# Designing a minibinder for stress response protein NhaX

The target is the bacterial stress response protein NhaX.

Target sequence: MYKNILIPTDGSEFCGVAAAEGIQLAKTLGATVTAVHVTLKLSVFEILDVYKPEILWSSHDAEKTQNAMAHVEEGTKVLADKFLSQVEKMANAAGVPCEKVYMPRESPAEGIIKVADRHGCDLIFMASHGRTGLAGELLGSVTKKVLAYSKIPVLVRTSRK

Starting minibinder: MSRRERRHLSRAERVELALREAARFLLRNPPRRPSEYGALPLVAVFYFGDDPDDAIYLFRRRR

Here is the predicted structure of the unmutated complex.
């Protein structure tokens, strides 16, 4: 008997389609959903692109640097709640109980495995881009790592592009 | 359901059918603690239509 399905989301359109399908499965099974978002790993280059590099480059002031980093972290948290709330809204509309879990500054695969364990999930339903006709071969490195370390079943939803 | 029978269904109906098939498979095979190490093997595939890339792949420990 499956009781709690973990659904990772990155806020993308395809993750949204997969989440809707995972929620429909949870409803059929009589299971609850745990939605998880693991924070994207940002390099200095990615921070510069998002945060207006002139703020970081022009400052030798430790306070301004700390404020810029705090602003990035706050923005990441706001986006995580937005992505998780999209899944929660779909679950609520389907009458499926849903818990939102934000896992900051973690490897995506490790974050998924940790949340599954901590929240007592017994099934993972995750999206991945797969190659045509290659059952068992997955393009996403996150999915490969989850499959290598998961102690619970994993459903991988694939699509063309 | 056969491929011929599916040609009369909308995509939404095909998705619903595939998810019900996956649910039935899962209920017949409840979760167990794995007794083996290594990556989870592929044990079932549930297609939404004729496109092999439009599917759900189930990975789990064998009994």
């Amino acid at each position: 008997m499956y009781k709690n399905i973990l659904i990772p989301t990155d806020g993308s359109e395809f993750c949204g389609v997969a989440a809707a399908e995972g929620i429909q499965l949870a409803k059929t099974l009589g299971a609850t959903v745990t939605a998880v978002h693991v924070t994207l790993k940002l390099s200095v280059f990615e921070i510069l692109d998002v945060y207006k590099p002139e703020i970081l480059w022009s400052s030798h002031d430790a306070e301004k640097t700390q404020n810029a980093m705090a602003h990035v972290e706050e923005g990441t948290k706001v986006l995580a709640d937005k992505f998780l709330s999209q899944v929660e809204k779909m679950a609520n509309a389907a009458g499926v109980p849903c818990e939102k879990v934000y896992m900051p500054r973690e490897s995506p695969a490790e974050g998924i495995i940790k949340v599954a364990d901590r929240h007592g999930c017994d099934l993972i339903f995750m999206a991945s881009h797969g190659r045509t006709g290659l059952a068992g071969e997955l393009l996403g490195s996150v999915t490969k790592k989850v499959l290598a370390y998961s102690k619970i079943p994993v459903l991988v939803r694939t699509s063309r592009k | 359901m056969s491929r011929r029978e599916r040609r009369h269904l909308s995509r939404a109906e095909r998705v619903e059918l595939a998810l019900r098939e996956a649910a039935r498979f899962l209920l017949r095979n409840p979760p167990r603690r794995p007794s083996e190490y290594g990556a989870l093997p592929l044990v079932a595939v549930f297609y939404f239509g004729d496109d092999p890339d439009d599917a759900i792949y189930l990975f789990r420990r064998r009994r």

All structures and binding outcomes described here come from computation, and none has been measured.

## The second helix, the second strand and the central loop

What happens when the binder takes V15L/A55L?

V15, in the binder's second helix, rests against target E21, while A55, in its second strand, hydrogen-bonds through its backbone to target T158. The calculation disfavors the pair, and the starting sequence remains the working design. No reliable binding arrangement emerges, so there are no new contacts to examine and neither leucine can be singled out.

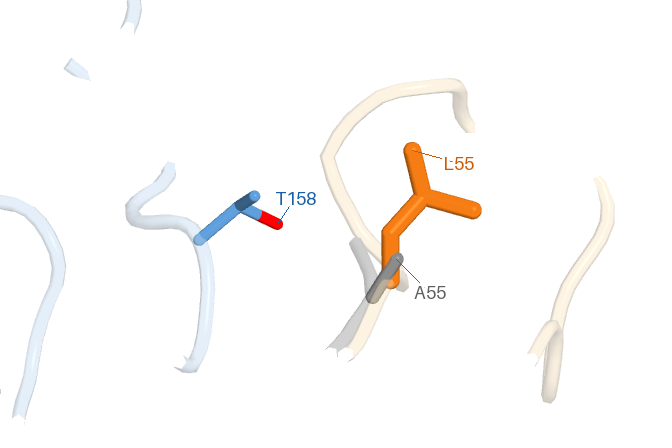
A55L is shown near target T158, with the old side chain gray, the new one orange and target residues blue, as in all the close-ups. Here and below, any dashes link polar atoms that lie close in one sampled model; the discussion ignores those that don't recur across predictions.

How does P30I/L58F fare?

Loop residue P30 only grazes target M1 and Y2, and strand residue L58 lies against target L155. Predicted affinity falls, and both replacements are dropped. Again the complex cannot be modelled with confidence. Removing a proline may loosen the loop, but the effects of the two replacements cannot be separated here.

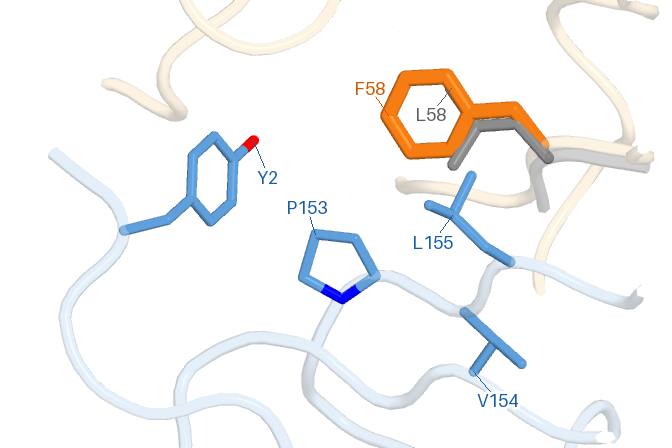
L58F is shown with target Y2, P153, V154 and L155.

What does Y37P do on its own?

Y37 sits in the binder's long central loop and makes no lasting contact with the target. This design is favored by the calculation and becomes the working design. P37 has no lasting contact either, although binder D53 gains a salt bridge with target R160. Proline restricts the backbone, so it may help by holding the loop in a shape suited to binding.

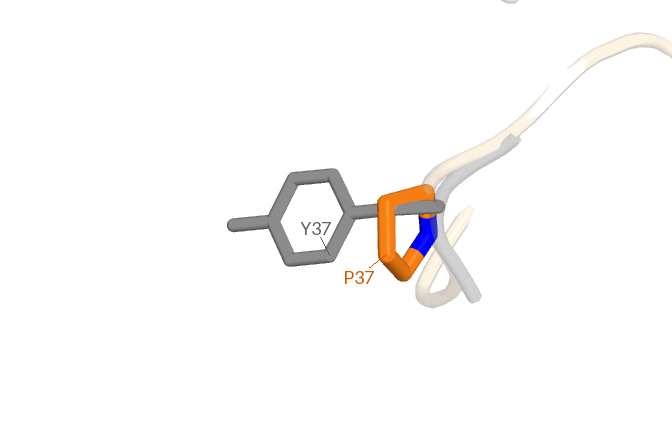
Y37P is shown with no target residue near enough to draw.

## The second strand and the loops leading to it

What follows from P52N/D54W, just ahead of the strand?

P52 has no regular partner on the target, whereas D54 forms a salt bridge with target R157. The predicted affinity drops, so the working design stands. Neither new residue holds a contact, the binder shifts, and its L40 loses both a backbone hydrogen bond to target L147 and packing against target V154. Giving up the negative charge beside R157 is a plausible cause, though the lost proline could also matter.

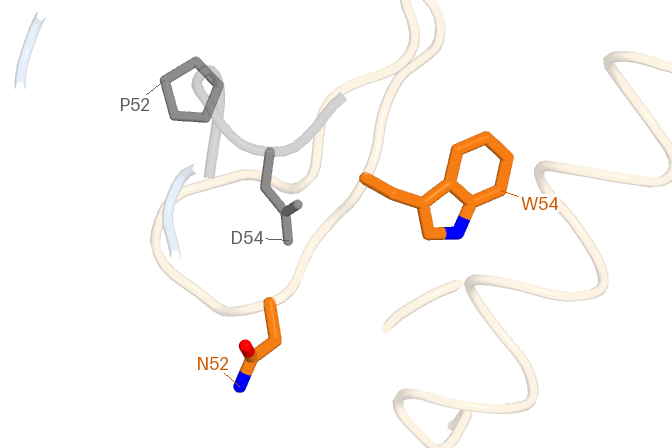
D54W and P52N are shown with the old binder overlaid on the new pose and no target residue in drawing range.

How does the calculation judge D54E/F59R?

Besides D54 and its bridge to target R157, this design alters F59, which lies against target L147 and V156 and pairs its backbone with target V154. The result is disfavored and set aside. The binder docks differently, with E54 bridging to target R160 and R59 finding no stable partner. Since glutamate keeps the charge at 54, the likelier problem is a charged arginine facing a hydrophobic patch.

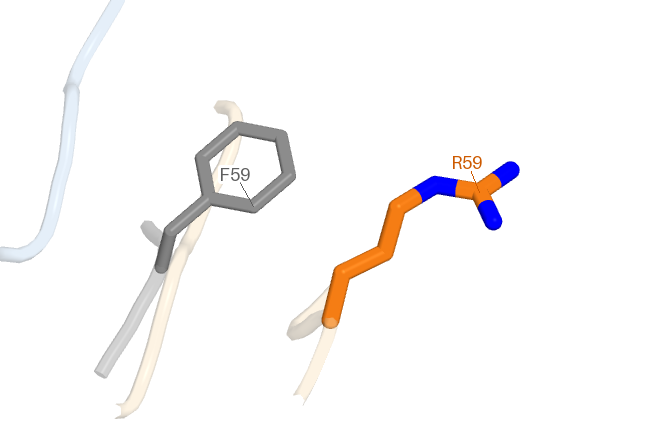
F59R is shown with the old binder superimposed on the new pose, without any target residue close enough to draw.

What about A55Y/Y57M, within the strand?

A55 makes backbone hydrogen bonds with target T158, and Y57 packs against that same residue while pairing its backbone with target V156. Predicted affinity is essentially unchanged, and the pair is not adopted. The backbone bonds at both positions survive. Y55 adds packing on T158, M57 meets target L138 and V156, and binder I56 reaches target R157. Binder D53, however, loses its links to target S159 and R160, which may cancel those gains.

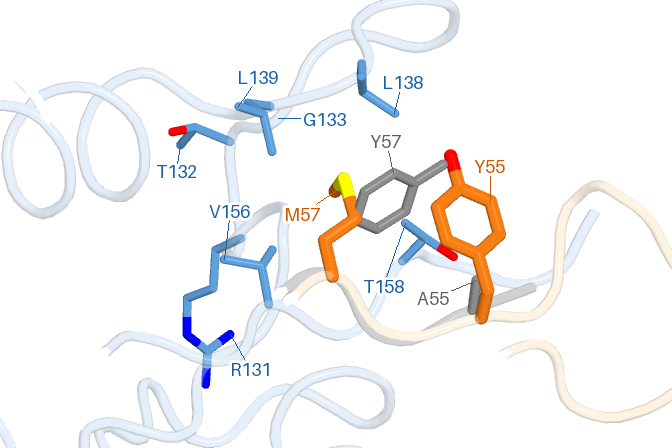
Y57M and A55Y are shown among target residues including L138, V156 and T158.

Where does P34A/F59Y lead?

P34, in the central loop, leans on target K151, and F59 covers target L147 and V156. Predicted affinity rises sharply, and both replacements enter the working design. A34 keeps the packing and adds a backbone hydrogen bond with K151. Unlike proline, alanine has an amide hydrogen to donate, which may explain the new bond. Y59 preserves the aromatic packing and the backbone pairing with target V154. Farther away, binder L26 gains contact with target L25 and L29, and binder P31 with target M1, while binder L40 leaves V154. The benefit belongs to the pair, as neither replacement is tested alone.

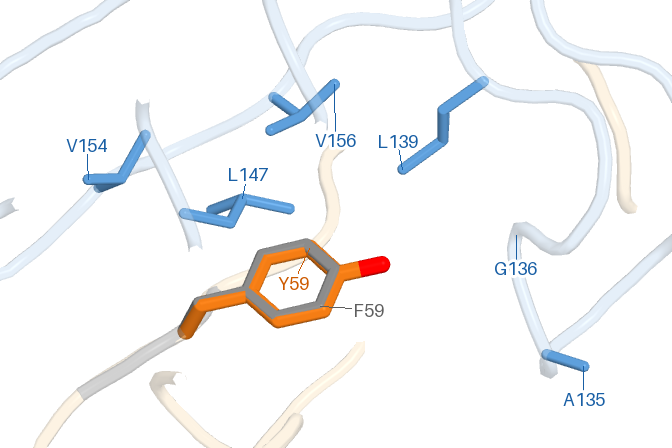
F59Y is shown with nearby target residues including L139, L147, V154 and V156.

What is the effect of A55Y/Y57F?

A55 and Y57 still pair their backbones with target T158 and V156, respectively, and the Y57 ring lies on T158. The calculation strongly disfavors this design, which is discarded. The pairing persists and F57 packs against target L138 and T158, but other contacts suffer. Binder D54 loses its bridge to target R157, and binder I56 leaves target F125. Binder R33 gives up a hydrogen bond to the backbone of target C121 and approaches the like-charged target K151. These scattered losses suggest that the two rings together unsettle the fit.

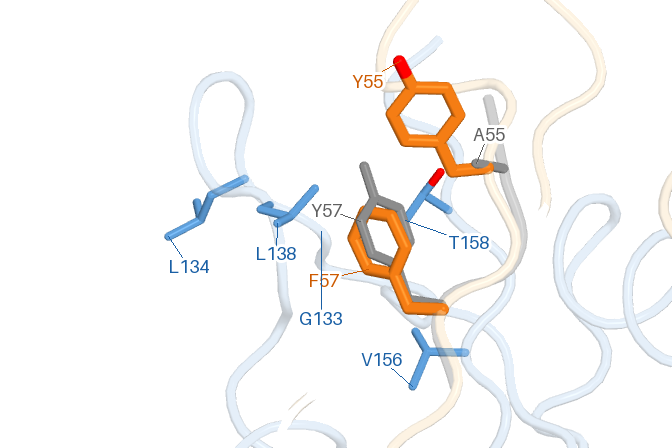
Y57F and A55Y are shown near target residues including L138, V156 and T158.

## The second helix and the loop contacts

What comes of L26A/P52L?

Helix residue L26 nestles among target Y2, L25 and L29, while P52 has no consistent target contact. The design is disfavored by the calculation and is not kept. A26 still meets Y2 and L29 but no longer reaches L25, and L52 merely brushes target T158. Binder R33 also trades its bond to target C121 for packing on target K151. Alanine probably underfills the hydrophobic site, although the replacement at 52 may contribute.

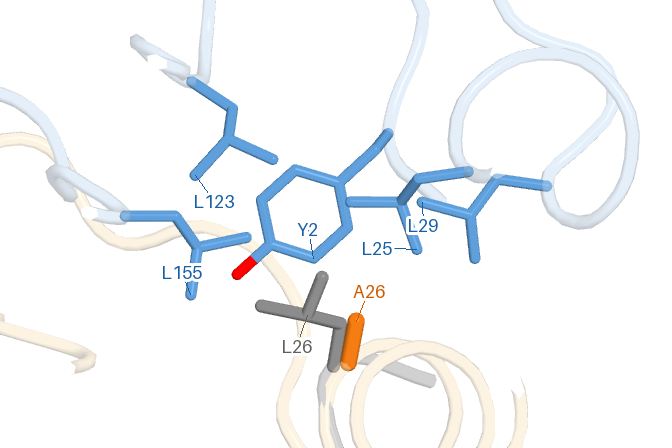
L26A is shown with target Y2, L25, L29, L123 and L155.

Does L19I/D53E make a difference?

L19, on the helix, contacts target E21 and Q24, and D53 uses its backbone to bond with target T158 and S159. Predicted affinity holds level, leaving the working design as it is. Both new residues retain those contacts, with I19 also reaching target L25 and E53 bridging to target R160. Binder Y57 gains target L138, but binder L26 loses target L29. These conservative replacements seem to redistribute contacts without a net benefit.

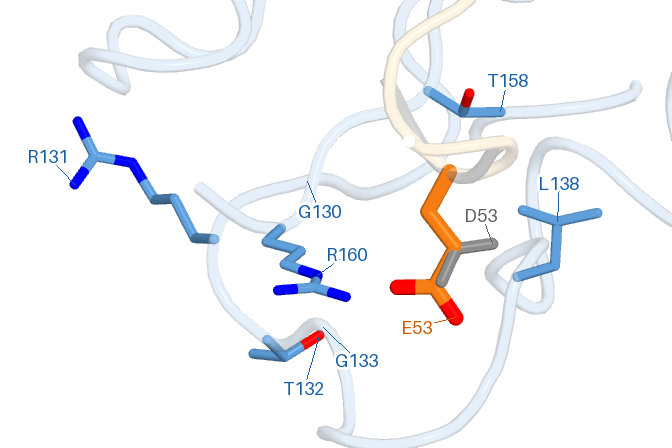
D53E is shown with target residues including T132, T158 and R160.

What does the central loop make of G38P?

G38 lightly touches target L147, A148 and S150. A steep fall in predicted affinity follows, so glycine stays. P38 holds no contact, and binder R33 loses target C121 and I152 while moving against the positively charged target K151. Glycine can adopt backbone angles that proline cannot, and proline lacks an amide hydrogen, so this single replacement probably distorts the loop. Proline is favored at 37 and strongly disfavored just one position along.

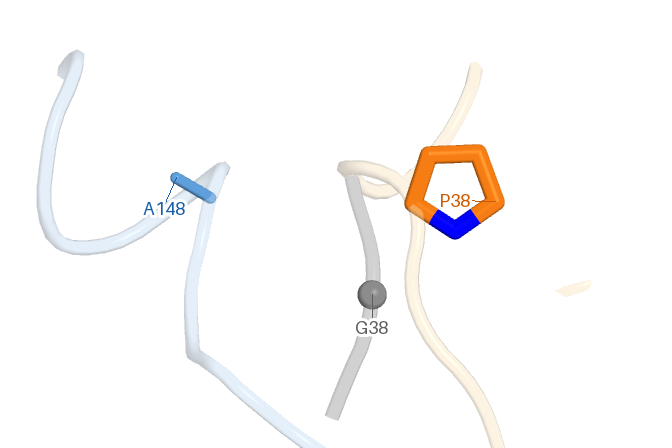
G38P is shown beside target A148.

How does R11Q/Y57F compare with the working design?

R11, in the helix, lies near target R157, which carries the same charge, and Y57 packs on target T158 and pairs with target V156. The calculation has no real preference, and neither replacement is retained. Q11 removes the like-charge pairing and scarcely touches R157. F57 keeps its backbone bond but packs on target L138 instead. Binder R33 loses its bond to target C121 and binder F48 leaves target E21, perhaps offsetting any electrostatic relief. Evidently F57 does not always bring the large penalty seen when it accompanies Y55.

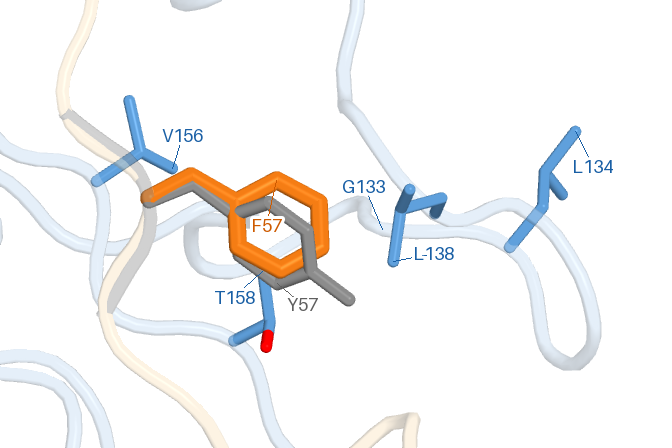
Y57F is shown with target G133, L134, L138, V156 and T158.

## The strand's end and the surrounding positions

What happens with L58F/R61P?

L58 rests on target L155, and R61, just beyond the strand, has no persistent target contact. Predicted affinity rises, and the working design takes on both replacements. F58 spans target P153 and L155, while P61 packs against target I152 and P153. Binder P30 and G38 gain backbone hydrogen bonds to target Y2 and A148, respectively, and binder L40 returns to target V154, though binder R33 loses target C121 and I152. The two rings probably cover this nonpolar surface more fully. L58F is disfavored alongside P30I in the starting sequence, so its effect needs to be read in context.

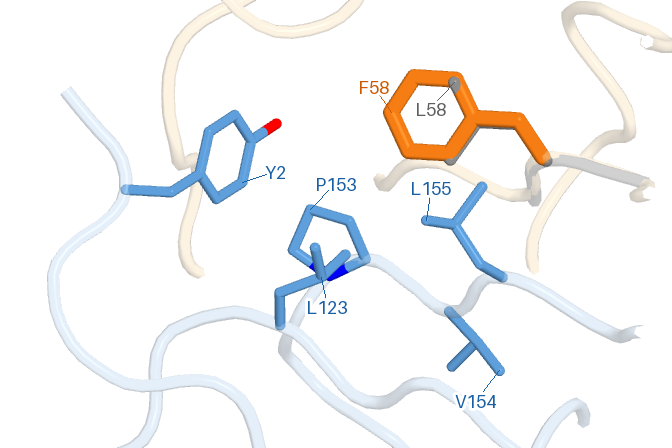
L58F is shown with target Y2, L123, P153, V154 and L155.

Does A39P/R62A alter the prediction?

A39, in the central loop, skims target L147 and A148, and R62, in the tail, has no regular contact. The design comes out about even and is not carried forward. P39 skims the same residues, A62 stays uninvolved, and binder L40 adds packing on target S150. Neither replaced side chain appears to bear much of the interface.

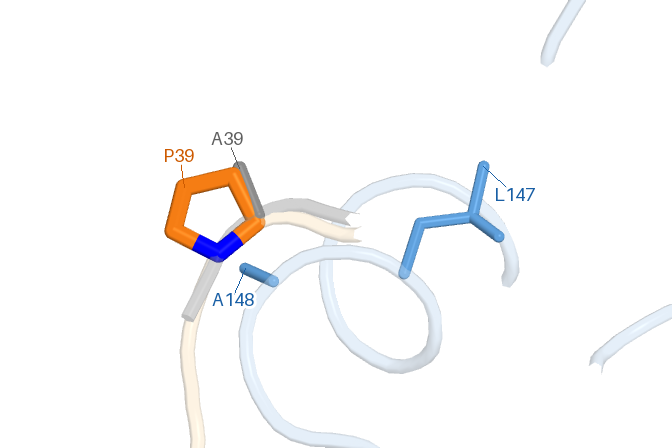
A39P is shown beside target L147 and A148.

What does Y59P do to the strand?

Y59 packs against target L147 and V156 and shares a backbone hydrogen bond with target V154. This design is heavily disfavored by the calculation, and tyrosine is retained. P59 has no stable contact, and the binder adopts a different pose. Proline removes both the aromatic ring and the amide hydrogen available for strand pairing, which likely undoes this anchor.

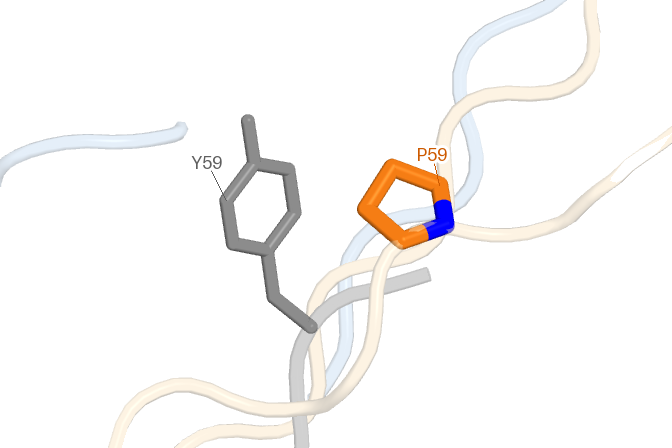
Y59P is shown with the old binder laid over the new pose and no target residue near enough to include.

How does the binder respond to D51N?

Loop residue D51 forms a salt bridge with target R160 in the working design. Predicted affinity stays about the same, and the aspartate remains. Neutral N51 only grazes R160, and binder P30 loses its hydrogen bond to target Y2. The bridge seems dispensable, perhaps because it involves a mobile arginine near the end of the target chain.

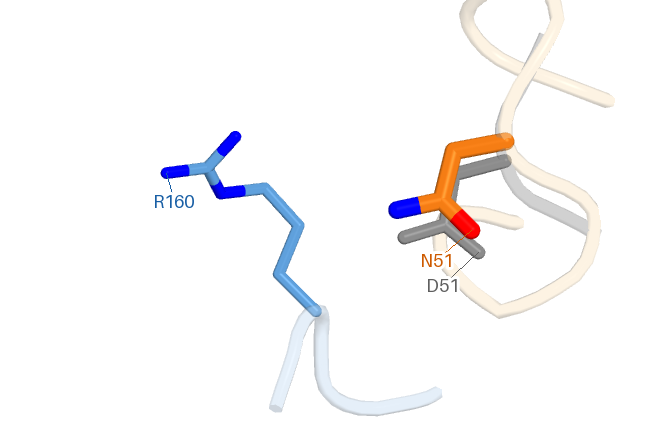
D51N is shown next to target R160.

What results from A39P/Y47W?

A39 makes only glancing contact with target L147 and A148, and Y47, in the binder's first strand, has no steady partner on the target. The calculation is indifferent, so the working design is unchanged. P39 keeps the light contact, again with binder L40 gaining target S150, and W47 stays clear of the target. A larger ring presumably offers little where it meets no target surface.

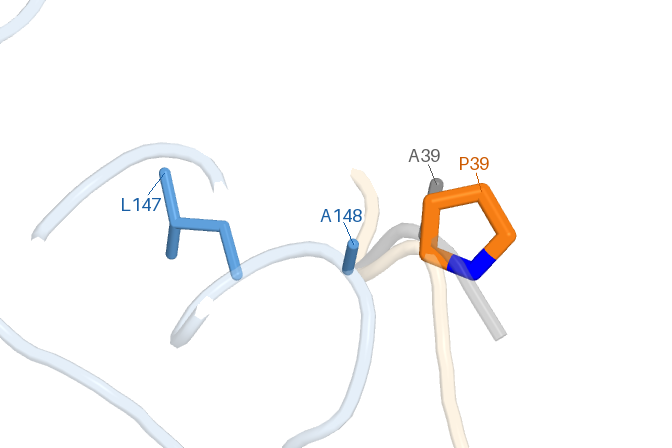
A39P is shown with target L147 and A148.

How does V15I/D54E turn out?

V15 packs against target E21, and D54 bridges to target R157. There is no appreciable change in predicted affinity, and the pair is left out. I15 keeps its contact, while E54 preserves the bridge and also touches target S159. Binder G38, D51 and D53 lose bonds to target A148, R160 and S159, respectively. Either acid appears able to serve R157, which supports the inference that arginine at 59 is the problem in D54E/F59R.

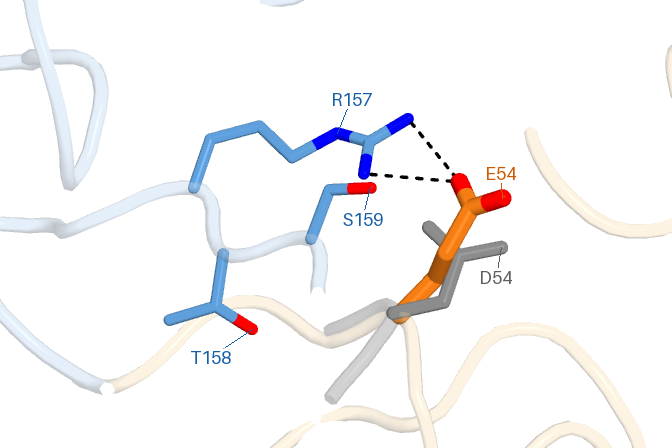
D54E is shown with target R157, T158 and S159.

And what of V15I/S35E?

V15 rests on target E21, and S35, in the central loop, just brushes target K151. The calculation rates this design much like the working design, which stays in place. I15 again meets E21, but E35 forms no salt bridge with K151, and binder P37 loses its packing on that lysine. An opposite charge nearby probably adds little unless the side chains are positioned to pair.

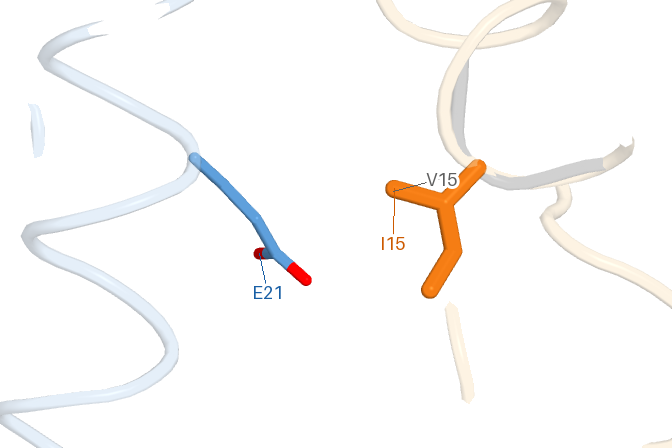
V15I is shown against target E21.

## What NhaX wants from a binder

The best design overall carries P34A/Y37P/L58F/F59Y/R61P. It has a confidently modelled interface and a predicted affinity far above that of the start.

Final minibinder: MSRRERRHLSRAERVELALREAARFLLRNPPRRASEPGALPLVAVFYFGDDPDDAIYFYRPRR

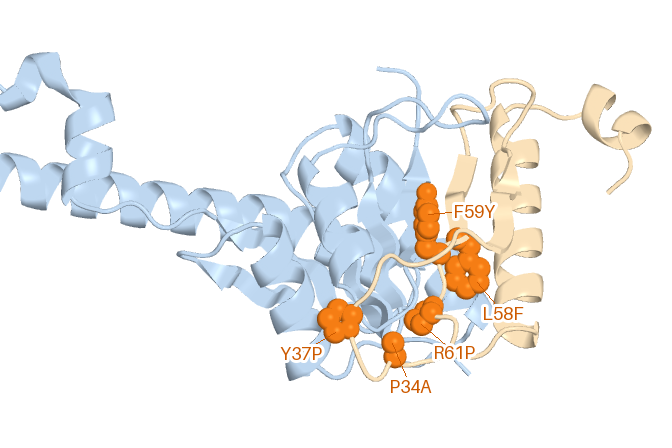
The whole final complex is shown with the target pale blue, the binder pale orange and the side chains that differ from the start as orange spheres.

The predictions favor a binder strand, residues 55 to 59, that pairs its backbone with target V154, V156 and T158. Its side chains are best kept hydrophobic or aromatic: I56 against target F125 and L155, F58 against target P153 and L155, and an aromatic ring at 59 against target L147 and V156. P61 extends the packing to target I152. Just before the strand, an acid at 54 suits target R157, whereas the charge at 51 is optional.

On the helix, the calculations favor a full-sized hydrophobic residue such as L26 against target Y2, L25 and L29, and they tolerate isoleucine at 15 and 19. In the central loop they favor A34, P37 and G38, with the backbones of binder A34, G38 and L40 bonding to target K151, A148 and L147, respectively.

The clearest things to avoid, by these predictions, are proline at 38 or 59 and the combination A55Y/Y57F. Designs with arginine at 59, tryptophan at 54 or alanine at 26 are also disfavored, though each is seen only alongside another replacement.